# An antibody Fv against a bacterial DUF2442 protein

The target is a bacterial protein containing a DUF2442 domain, and the sequence used here may be just one domain of it.

Target sequence: MKWDVINVKSIAPLALQVQFADGTVGKVIFESSHLTGVFEALKNPVTFNQFHIDNVAVAWPGDIDLAPDAMYAQIKSHGEWVLR

The site combines a strand and loop running from Ser10 to Leu14, the helical Ser32, and a mostly helical stretch from Lys43 to Gln50 that includes the loop residue Asn44.

Starting Fv: VH: DVQLQESGPSLVKPSQTLSLTCSVTGDSKSDEPLSWIRKFPGNRLEYMGYVNKDGIANYNPSLKSRISITRDTSKNQYYLDLNSVTTEDTATYYCANPDLYYWGQGTLVTVSA VL: DIVLTQSPATLSVTPGNSVSLSCRASQSIDDHLHWYQQKSHESPRLLIKYASKLFSGIPSRFRGRGRGTRFRLSINSVETEDFGMYFCQQAYTLPLTFGGGTKLEIK

Computed backbone of the complex, before any changes:
């Protein structure tokens, strides 16, 4: 799918750069206030730095992931996805 | 409950490699990263780095290429190697979970001729 | 690296009185600040996580507050078991860093 994530890297605290299968590149930025519930573990930078690609999505240990189609839509529309 | 225990020699000569083991027991999540921290005389704490479940490490840049943190998945053990030590590396060494919520008891390593 | 500056370096207090310890960060770390106690010959003990969240098993006389660059740890009615070193630690970015500590001692 065009929104398959093929590359991810850390660019700042709580921020990633992602590349999709169609060549689209964008940023994913977490505000600390978003990191609640299942995402609370990501406040810890050791845990956040465990990001990886699982299947075609950005994921972390503990079954935490981001929907690649939602991410793609945000990045295509706004250049970035800021999770508030 | 998770228990962390450091072990290794308490005395190392300058220019040698400091090698320590962290054994993790109890109700641990064996797939979590493991961190190493040291405390110098005078109460200065320094985060050294971690190794994750896949054996990928992240090191404090202050330690450059002198440090190696590894793991043995079959033994639930983690290892710290610090090369080319000097007396400035005399410290109490701790291992800890990723959040630094739970620390081992620490082991004092003295670097002396 | 993010530098954490703790003050005062030493704080003398009579048991029963209350104290406040300061930690200042060289840049904003939001609420990603932890507080530890370390007594002689012991490992660090987590007291407060994320600026204000009391860790499990820690007495409620410990209270943390702050956000951004300025943080405080308060101890209401200091008990004899509270004497020792106190460290702040930022959990915002790698490498994790610690403050230089505040020694809490009996007056």
């Amino acid at each position: 799918m065009k929104w398959d994530v093929i590359n991810v890297k850390s660019i700042a605290p709580l921020a990633l750069q992602v590349q999709f299968a169609d060549g689209t590149v964008g940023k994913v930025i977490f505000e600390s206030s978003h990191l609640t519930g299942v995402f609370e573990a990501l406040k810890n930078p050791v845990t956040f730095n465990q990001f990886h690609i699982d299947n075609v999505a950005v994921a972390w240990p503990g079954d935490i992931d981001l929907a690649p189609d939602a991410m793609y839509a945000q990045i295509k529309s706004h250049g970035e996805w800021v999770l508030r | 409950d998770v228990q962390l225990q450091e072990s290794g020699p308490s005395l190392v000569k300058p220019s040698q490699t400091l090698s320590l083991t962290c054994s993790v027991t109890g109700d641990s999540k064996s797939d979590e990263p493991l961190s190493w921290i040291r405390k110098f005389p005078g109460n200065r704490l320094e985060y050294m780095g971690y190794v994750n479940k896949d054996g990928i490490a992240n090191y404090n840049p202050s330690l450059k290429s002198r440090i190696s943190i590894t793991r043995d998945t079959s033994k639930n053990q983690y290892y710290l190697d610090l090369n080319s030590v000097t007396t400035e590396d005399t410290a109490t060494y701790y291992c800890a979970n990723p959040d630094l919520y739970y620390w081992g008891q620490g082991t004092l390593v003295t670097v002396s001729a | 690296d993010i530098v954490l500056t703790q003050s005062p370096a030493t704080l003398s207090v009579t048991p029963g009185n209350s104290v406040s310890l300061s930690c200042r960060a060289s840049q904003s770390i939001d609420d990603h600040l932890h507080w530890y106690q370390q007594k002689s010959h012991e490992s660090p003990r987590l007291l407060i996580k994320y600026a204000s969240k009391l860790f499990s098993g820690i007495p409620s006389r410990f209270r943390g507050r702050g956000r951004g660059t300025r943080f405080r740890l308060s101890i209401n009615s200091v008990e004899t078991e509270d004497f020792g070193m106190y460290f702040c630690q930022q959990a915002y970015t790698l490498p994790l860093t610690f403050g230089g500590g505040t020694k809490l001692e009996i007056k």

Binder residues carry H: for the heavy chain or L: for the light chain, and target residues have no prefix. Numbering is sequential along each chain and follows no antibody scheme. Every structure and outcome here is computed, and none has been measured. Each mutant is built on the running best and compared with it.

## CDR-H2 and CDR-L3

H:Tyr50→Gly underperforms the starting design by a wide margin in silico. The tyrosine rests against Val46 and hydrogen-bonds to Asn49 and Gln50, serving both the nonpolar and polar parts of this helix. Glycine can do neither job, which probably explains why the mutant has no reliably modelled binding mode.

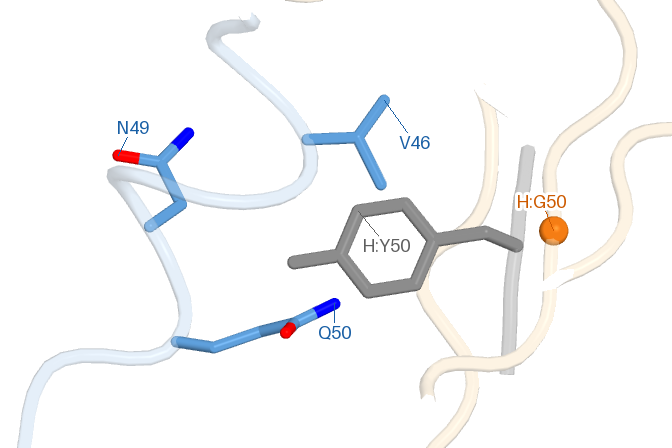
H:Tyr50→Gly beside Val46, Asn49 and Gln50, with the old side chain in gray, the new residue in orange and target residues in blue. Dashes in these pictures mark polar contacts in a single prediction; only those that persist from model to model count as bonds in the text.

L:Tyr92→Trp outperforms the starting design and becomes the running best. The tyrosine lies against Pro13, whereas the larger indole reaches Leu14 as well, and nearby L:Leu94 gains contact with Pro45. A broader ring seems well suited to covering this nonpolar loop.

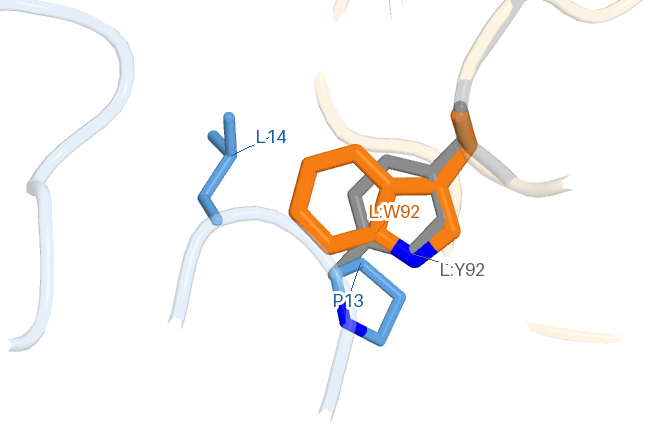
L:Tyr92→Trp with the target's Pro13 and Leu14.

## The light chain at Ser32 and Lys43

L:Asp30→Leu leaves the prediction about level and is not kept. Aspartate hydrogen-bonds to Ser32, while leucine only grazes it. That bond apparently adds little, perhaps because water can stand in for it.

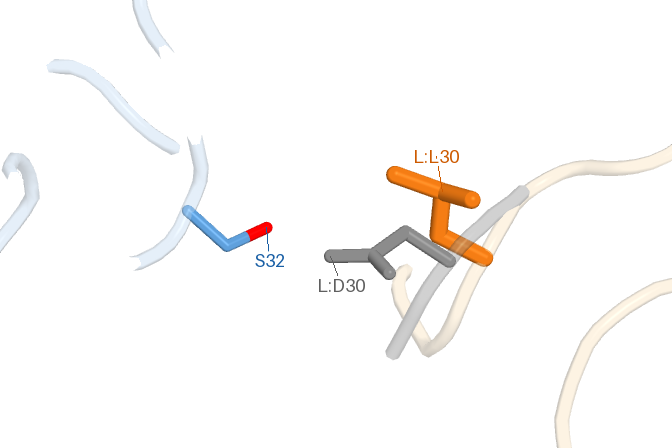
L:Asp30→Leu next to Ser32 of the target.

With L:His32→Asp, the design underperforms severely. The histidine hydrogen-bonds to Ser32 and the Lys43 backbone while also leaning against Lys43, and the mutant cannot be placed on the target with confidence. An acid near a lysine may look attractive, but the shorter aspartate probably cannot replace the ring's shape or its ability to donate hydrogen bonds.

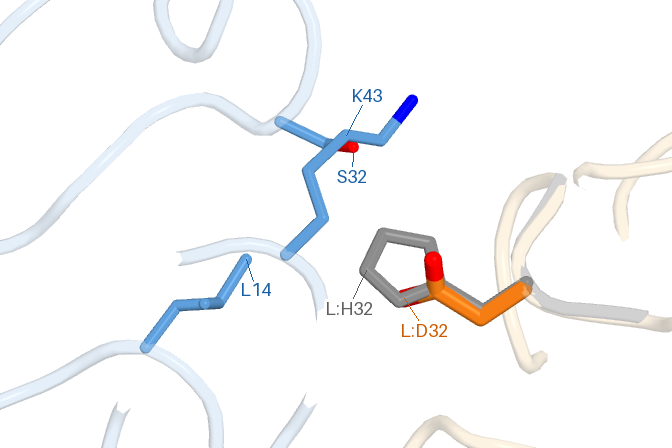
L:His32→Asp laid onto the earlier design's pose, with Leu14, Ser32 and Lys43.

L:Asp30→Tyr / L:Tyr50→Asn also underperforms by a long way. Before the swaps, L:Asp30 bonds to Ser32, and L:Tyr50 lies along Lys43 and hydrogen-bonds to the Asn44 backbone. Afterwards no dependable complex emerges. The tolerance of leucine at L:30 casts suspicion on the lost ring at L:50, but a bulky tyrosine at L:30 could also be responsible.

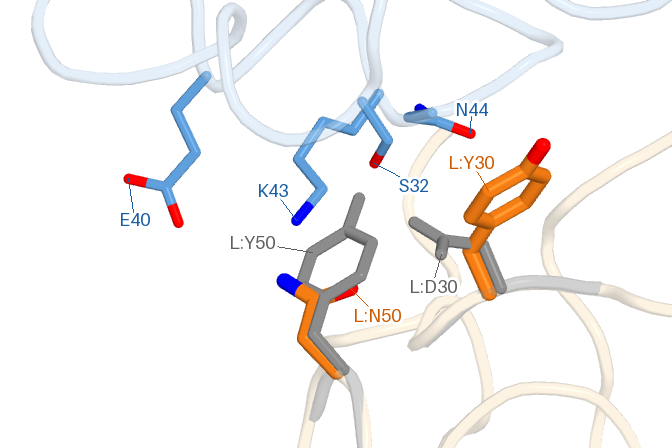
L:Asp30→Tyr / L:Tyr50→Asn laid onto the earlier design's pose, with Ser32, Glu40, Lys43 and Asn44.

## Around Lys43 to Val46 and the Pro13 loop

The pair H:Tyr50→Pro / L:Leu96→Thr heavily underperforms in silico. Proline still touches Val46 but cannot bond to Asn49 or Gln50, and threonine gives up the leucine's steady contact with Pro45. L:Leu94 picks up Val46, yet the hydrogen bonds from H:Asn52 to Gln50 and L:Asp30 to Ser32 disappear, as does the salt bridge from L:Asp31 to Lys43. Such scattered losses suggest a shift of the whole Fv, which cannot be assigned to either swap alone.

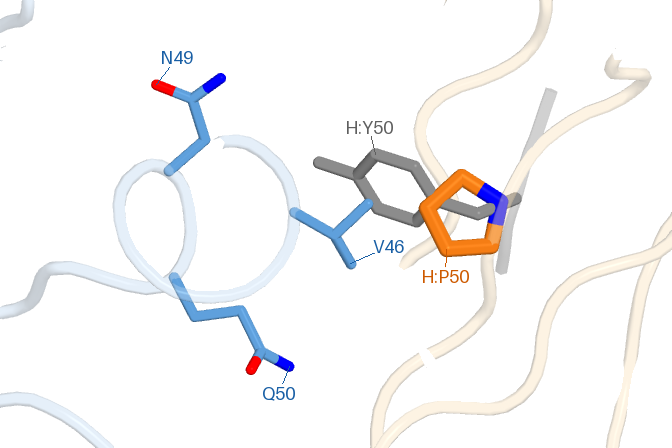
H:Tyr50→Pro with the target's Val46, Asn49 and Gln50.

L:Tyr50→Trp outperforms the running best and is carried forward. Tryptophan keeps the contact with Lys43 but drops the tyrosine's bond to the Asn44 backbone. In this model L:Lys53 also no longer sits close to the like-charged Lys43. The indole may offer a better face for the lysine's long side chain, and reduced repulsion may help.

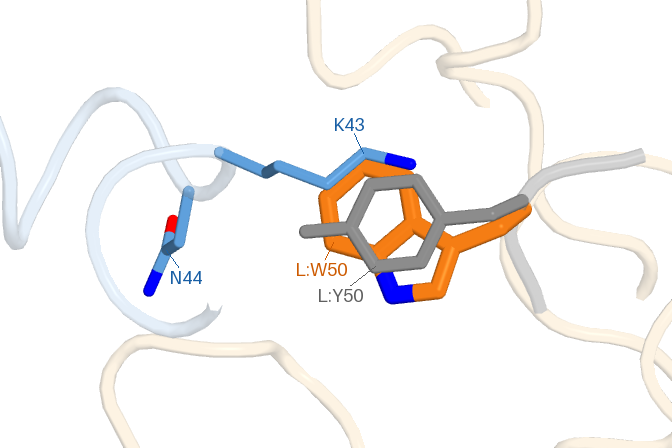
L:Tyr50→Trp beside Lys43 and Asn44.

H:Asp99→Gln / L:Thr93→Trp outperforms in turn, and both swaps join the running best. At H:99, a hydrogen bond to Asn44 gives way to a packing contact with the same residue. At L:93, a threonine that only brushes Pro13 and Pro45 becomes an indole resting on Ala12 and Pro13. More nonpolar coverage is a plausible source of the gain, though neither swap is tested alone.

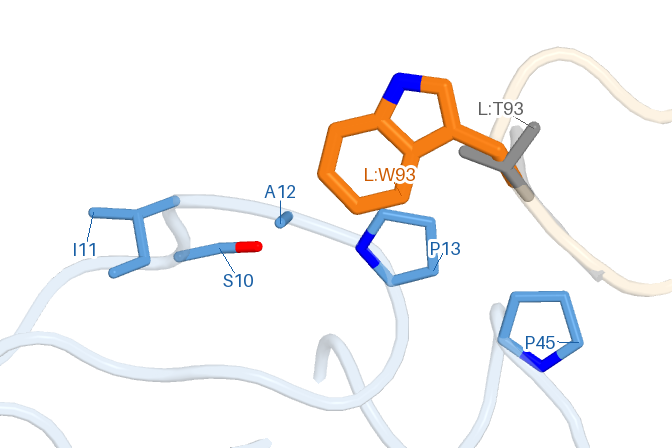
L:Thr93→Trp with Ser10, Ile11, Ala12, Pro13 and Pro45.

## The Asn49 and Gln50 end, and the Asn44 loop

H:Tyr50→Phe / H:Asn52→Ser falls far behind the running best in silico. Phenylalanine preserves the contact with Val46 but lacks the hydroxyl for bonding to Asn49 and Gln50. Serine touches Gln50 without the asparagine's hydrogen bond, and H:Gln99 loses Asn44. Together the swaps strip this helix of its polar partners, which suggests that packing alone is insufficient here.

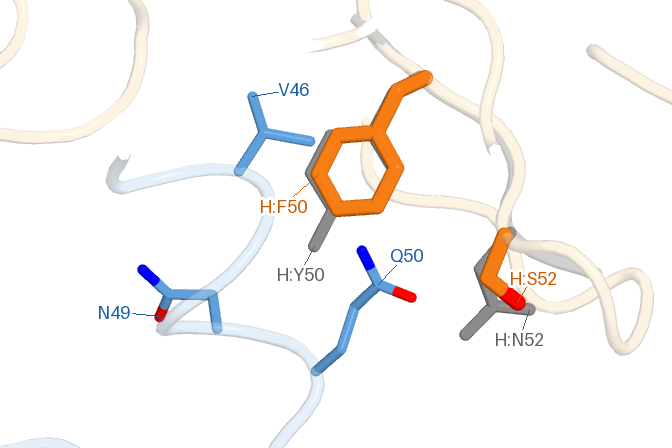
H:Tyr50→Phe / H:Asn52→Ser with Val46, Asn49 and Gln50.

The reversion L:Trp50→Tyr performs about as well as the running best, so tryptophan stays. Either ring lies against Lys43, although with tyrosine the backbone bond from H:Pro98 to Asn44 is absent. The earlier advantage of tryptophan does not recur in this background, and the contacts do not show why.

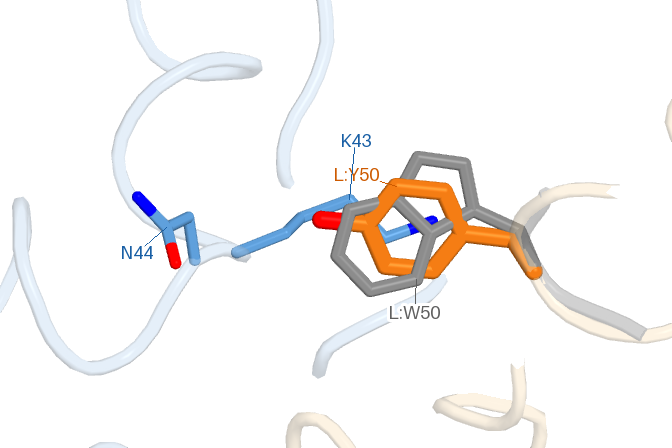
L:Trp50→Tyr beside Lys43 and Asn44.

For H:Asn58→Phe / H:Pro98→Lys, the outcome is a steep underperformance. H:Asn58 only skims Asn49, whereas H:Pro98 sits against Val46 and bonds to Asn44 through its backbone. The mutant's placement is too uncertain to read new contacts from. A flexible, charged lysine could disturb the fit of CDR-H3, but crowding by the phenylalanine is also possible.

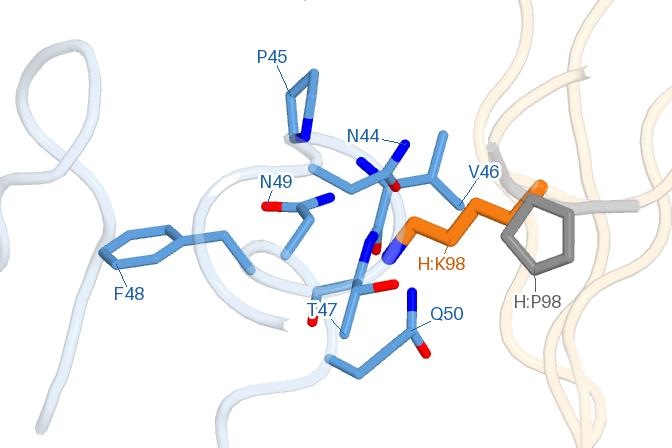
H:Pro98→Lys laid onto the earlier design's pose, with target residues Asn44 through Gln50.

H:Gln99→Leu underperforms the running best. Both side chains lie against Asn44, so the contacts alone do not explain the drop. A polar amide may simply be a better neighbour for the asparagine than a branched hydrocarbon.

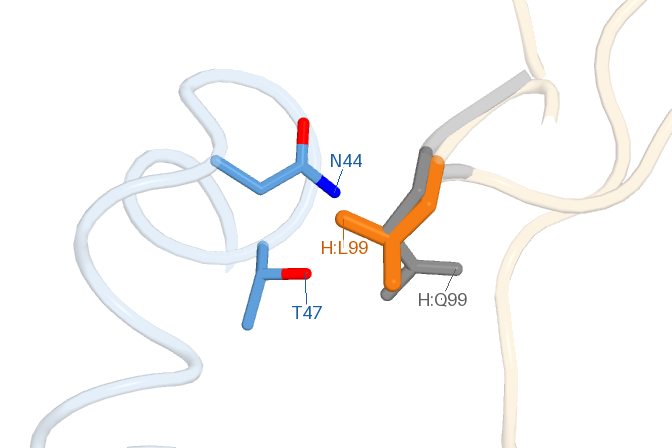
H:Gln99→Leu with the target's Asn44 and Thr47.

## The faces around Val46

H:Tyr50→Phe / H:Asn58→Thr underperforms in silico. Threonine turns a glancing contact with Asn49 into a hydrogen bond, and phenylalanine lies against Val46 and Asn49. However, the tyrosine's hydrogen bonds are gone, and H:Asn52 loses its bond to Gln50. A new partner for Asn49 seems unable to make up for leaving Gln50 without one.

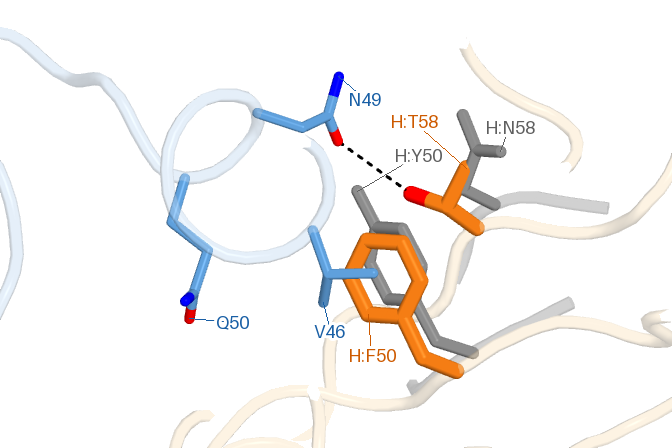
H:Tyr50→Phe / H:Asn58→Thr with Val46, Asn49 and Gln50.

Combining H:Tyr50→Phe / L:Trp50→Phe likewise gives a mutant that underperforms. The heavy-chain ring touches Val46 and Asn49 without bonding to Asn49 or Gln50. The light-chain ring still meets Lys43, and H:Pro98 loses its backbone bond to Asn44. Every mutant with phenylalanine at H:50 fares worse, which implicates the missing hydroxyl, although each also carries a second swap.

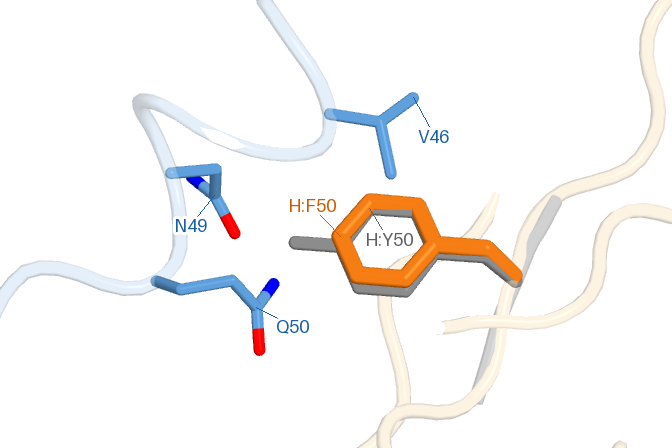
H:Tyr50→Phe with Val46, Asn49 and Gln50.

L:Leu94→Met makes no appreciable difference and is not adopted. Leucine contacts Pro45 and Asn49, while methionine contacts Pro45 and Val46. L:Ala91 gains Pro45, but H:Tyr50 loses its bond to Asn49, so the gains and losses may cancel.

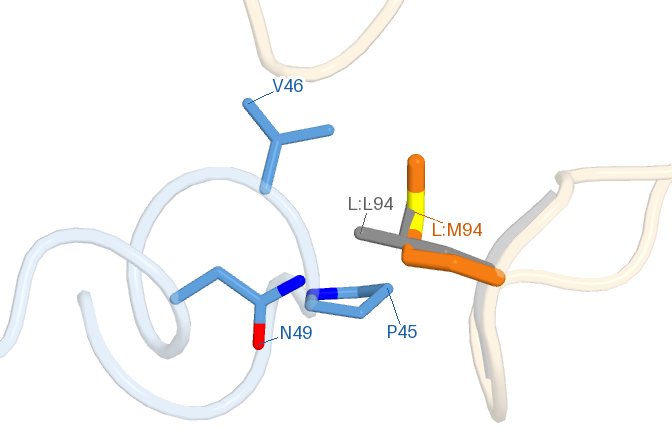
L:Leu94→Met with Pro45, Val46 and Asn49.

H:Pro98→Met underperforms drastically in silico. Methionine keeps Val46 and reaches Thr47, and contacts appear between H:Tyr50 and Gln50 and between L:Ala91 and Pro45. Against that, the backbone bond to Asn44 is lost and H:Gln99 leaves Asn44 too. Since the bond also vanishes in the neutral L:Trp50→Tyr mutant, its loss is unlikely to be the whole cause. Proline probably holds CDR-H3 in a shape that extra packing cannot replace.

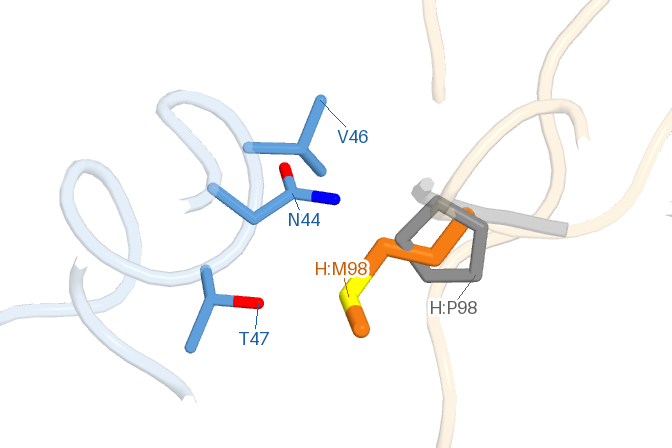
H:Pro98→Met with Asn44, Val46 and Thr47.

## The final design

The best design overall carries H:Asp99→Gln / L:Tyr50→Trp / L:Tyr92→Trp / L:Thr93→Trp. It far outperforms the starting Fv in silico, and its interface is predicted with confidence.

Final Fv: VH: DVQLQESGPSLVKPSQTLSLTCSVTGDSKSDEPLSWIRKFPGNRLEYMGYVNKDGIANYNPSLKSRISITRDTSKNQYYLDLNSVTTEDTATYYCANPQLYYWGQGTLVTVSA VL: DIVLTQSPATLSVTPGNSVSLSCRASQSIDDHLHWYQQKSHESPRLLIKWASKLFSGIPSRFRGRGRGTRFRLSINSVETEDFGMYFCQQAWWLPLTFGGGTKLEIK

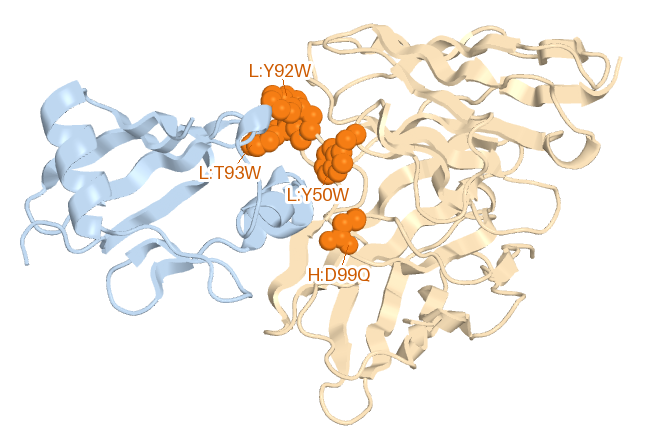
The final complex, with the target in pale blue, the binder in pale orange and side chains that differ from the start as orange spheres.

## What the target wants from a binder

At Val46, Asn49 and Gln50, the predictions favor packing combined with hydrogen bonding. H:Tyr50 supplies both, with H:Asn52 bonding to Gln50 and H:Pro33 lying against Val46 and Gln50. Around Asn44 they favor the rigid H:Pro98, and glutamine over leucine at H:99.

Lys43 is best served in the models by L:His32, which also bonds to Ser32, and by a large aromatic at L:50, where tryptophan and tyrosine end up comparable. L:Asp31 adds a salt bridge. L:Lys53 sits near Lys43 again in the final model, and no swap tests that possible repulsion.

The nonpolar patch at Ala12 and Pro13 favors broad rings. Tryptophan at L:92 is supported on its own, and at L:93 only together with H:Gln99. There is some freedom at L:30, which accepts aspartate or leucine, and at L:94, which accepts leucine or methionine against Pro45.

The predictions argue against removing the ring or hydroxyl of H:Tyr50, putting a long flexible side chain at H:98, or placing aspartate at L:32. Added hydrophobic bulk is favored where it covers nonpolar target surface and leaves the central hydrogen bonds and loop shapes intact.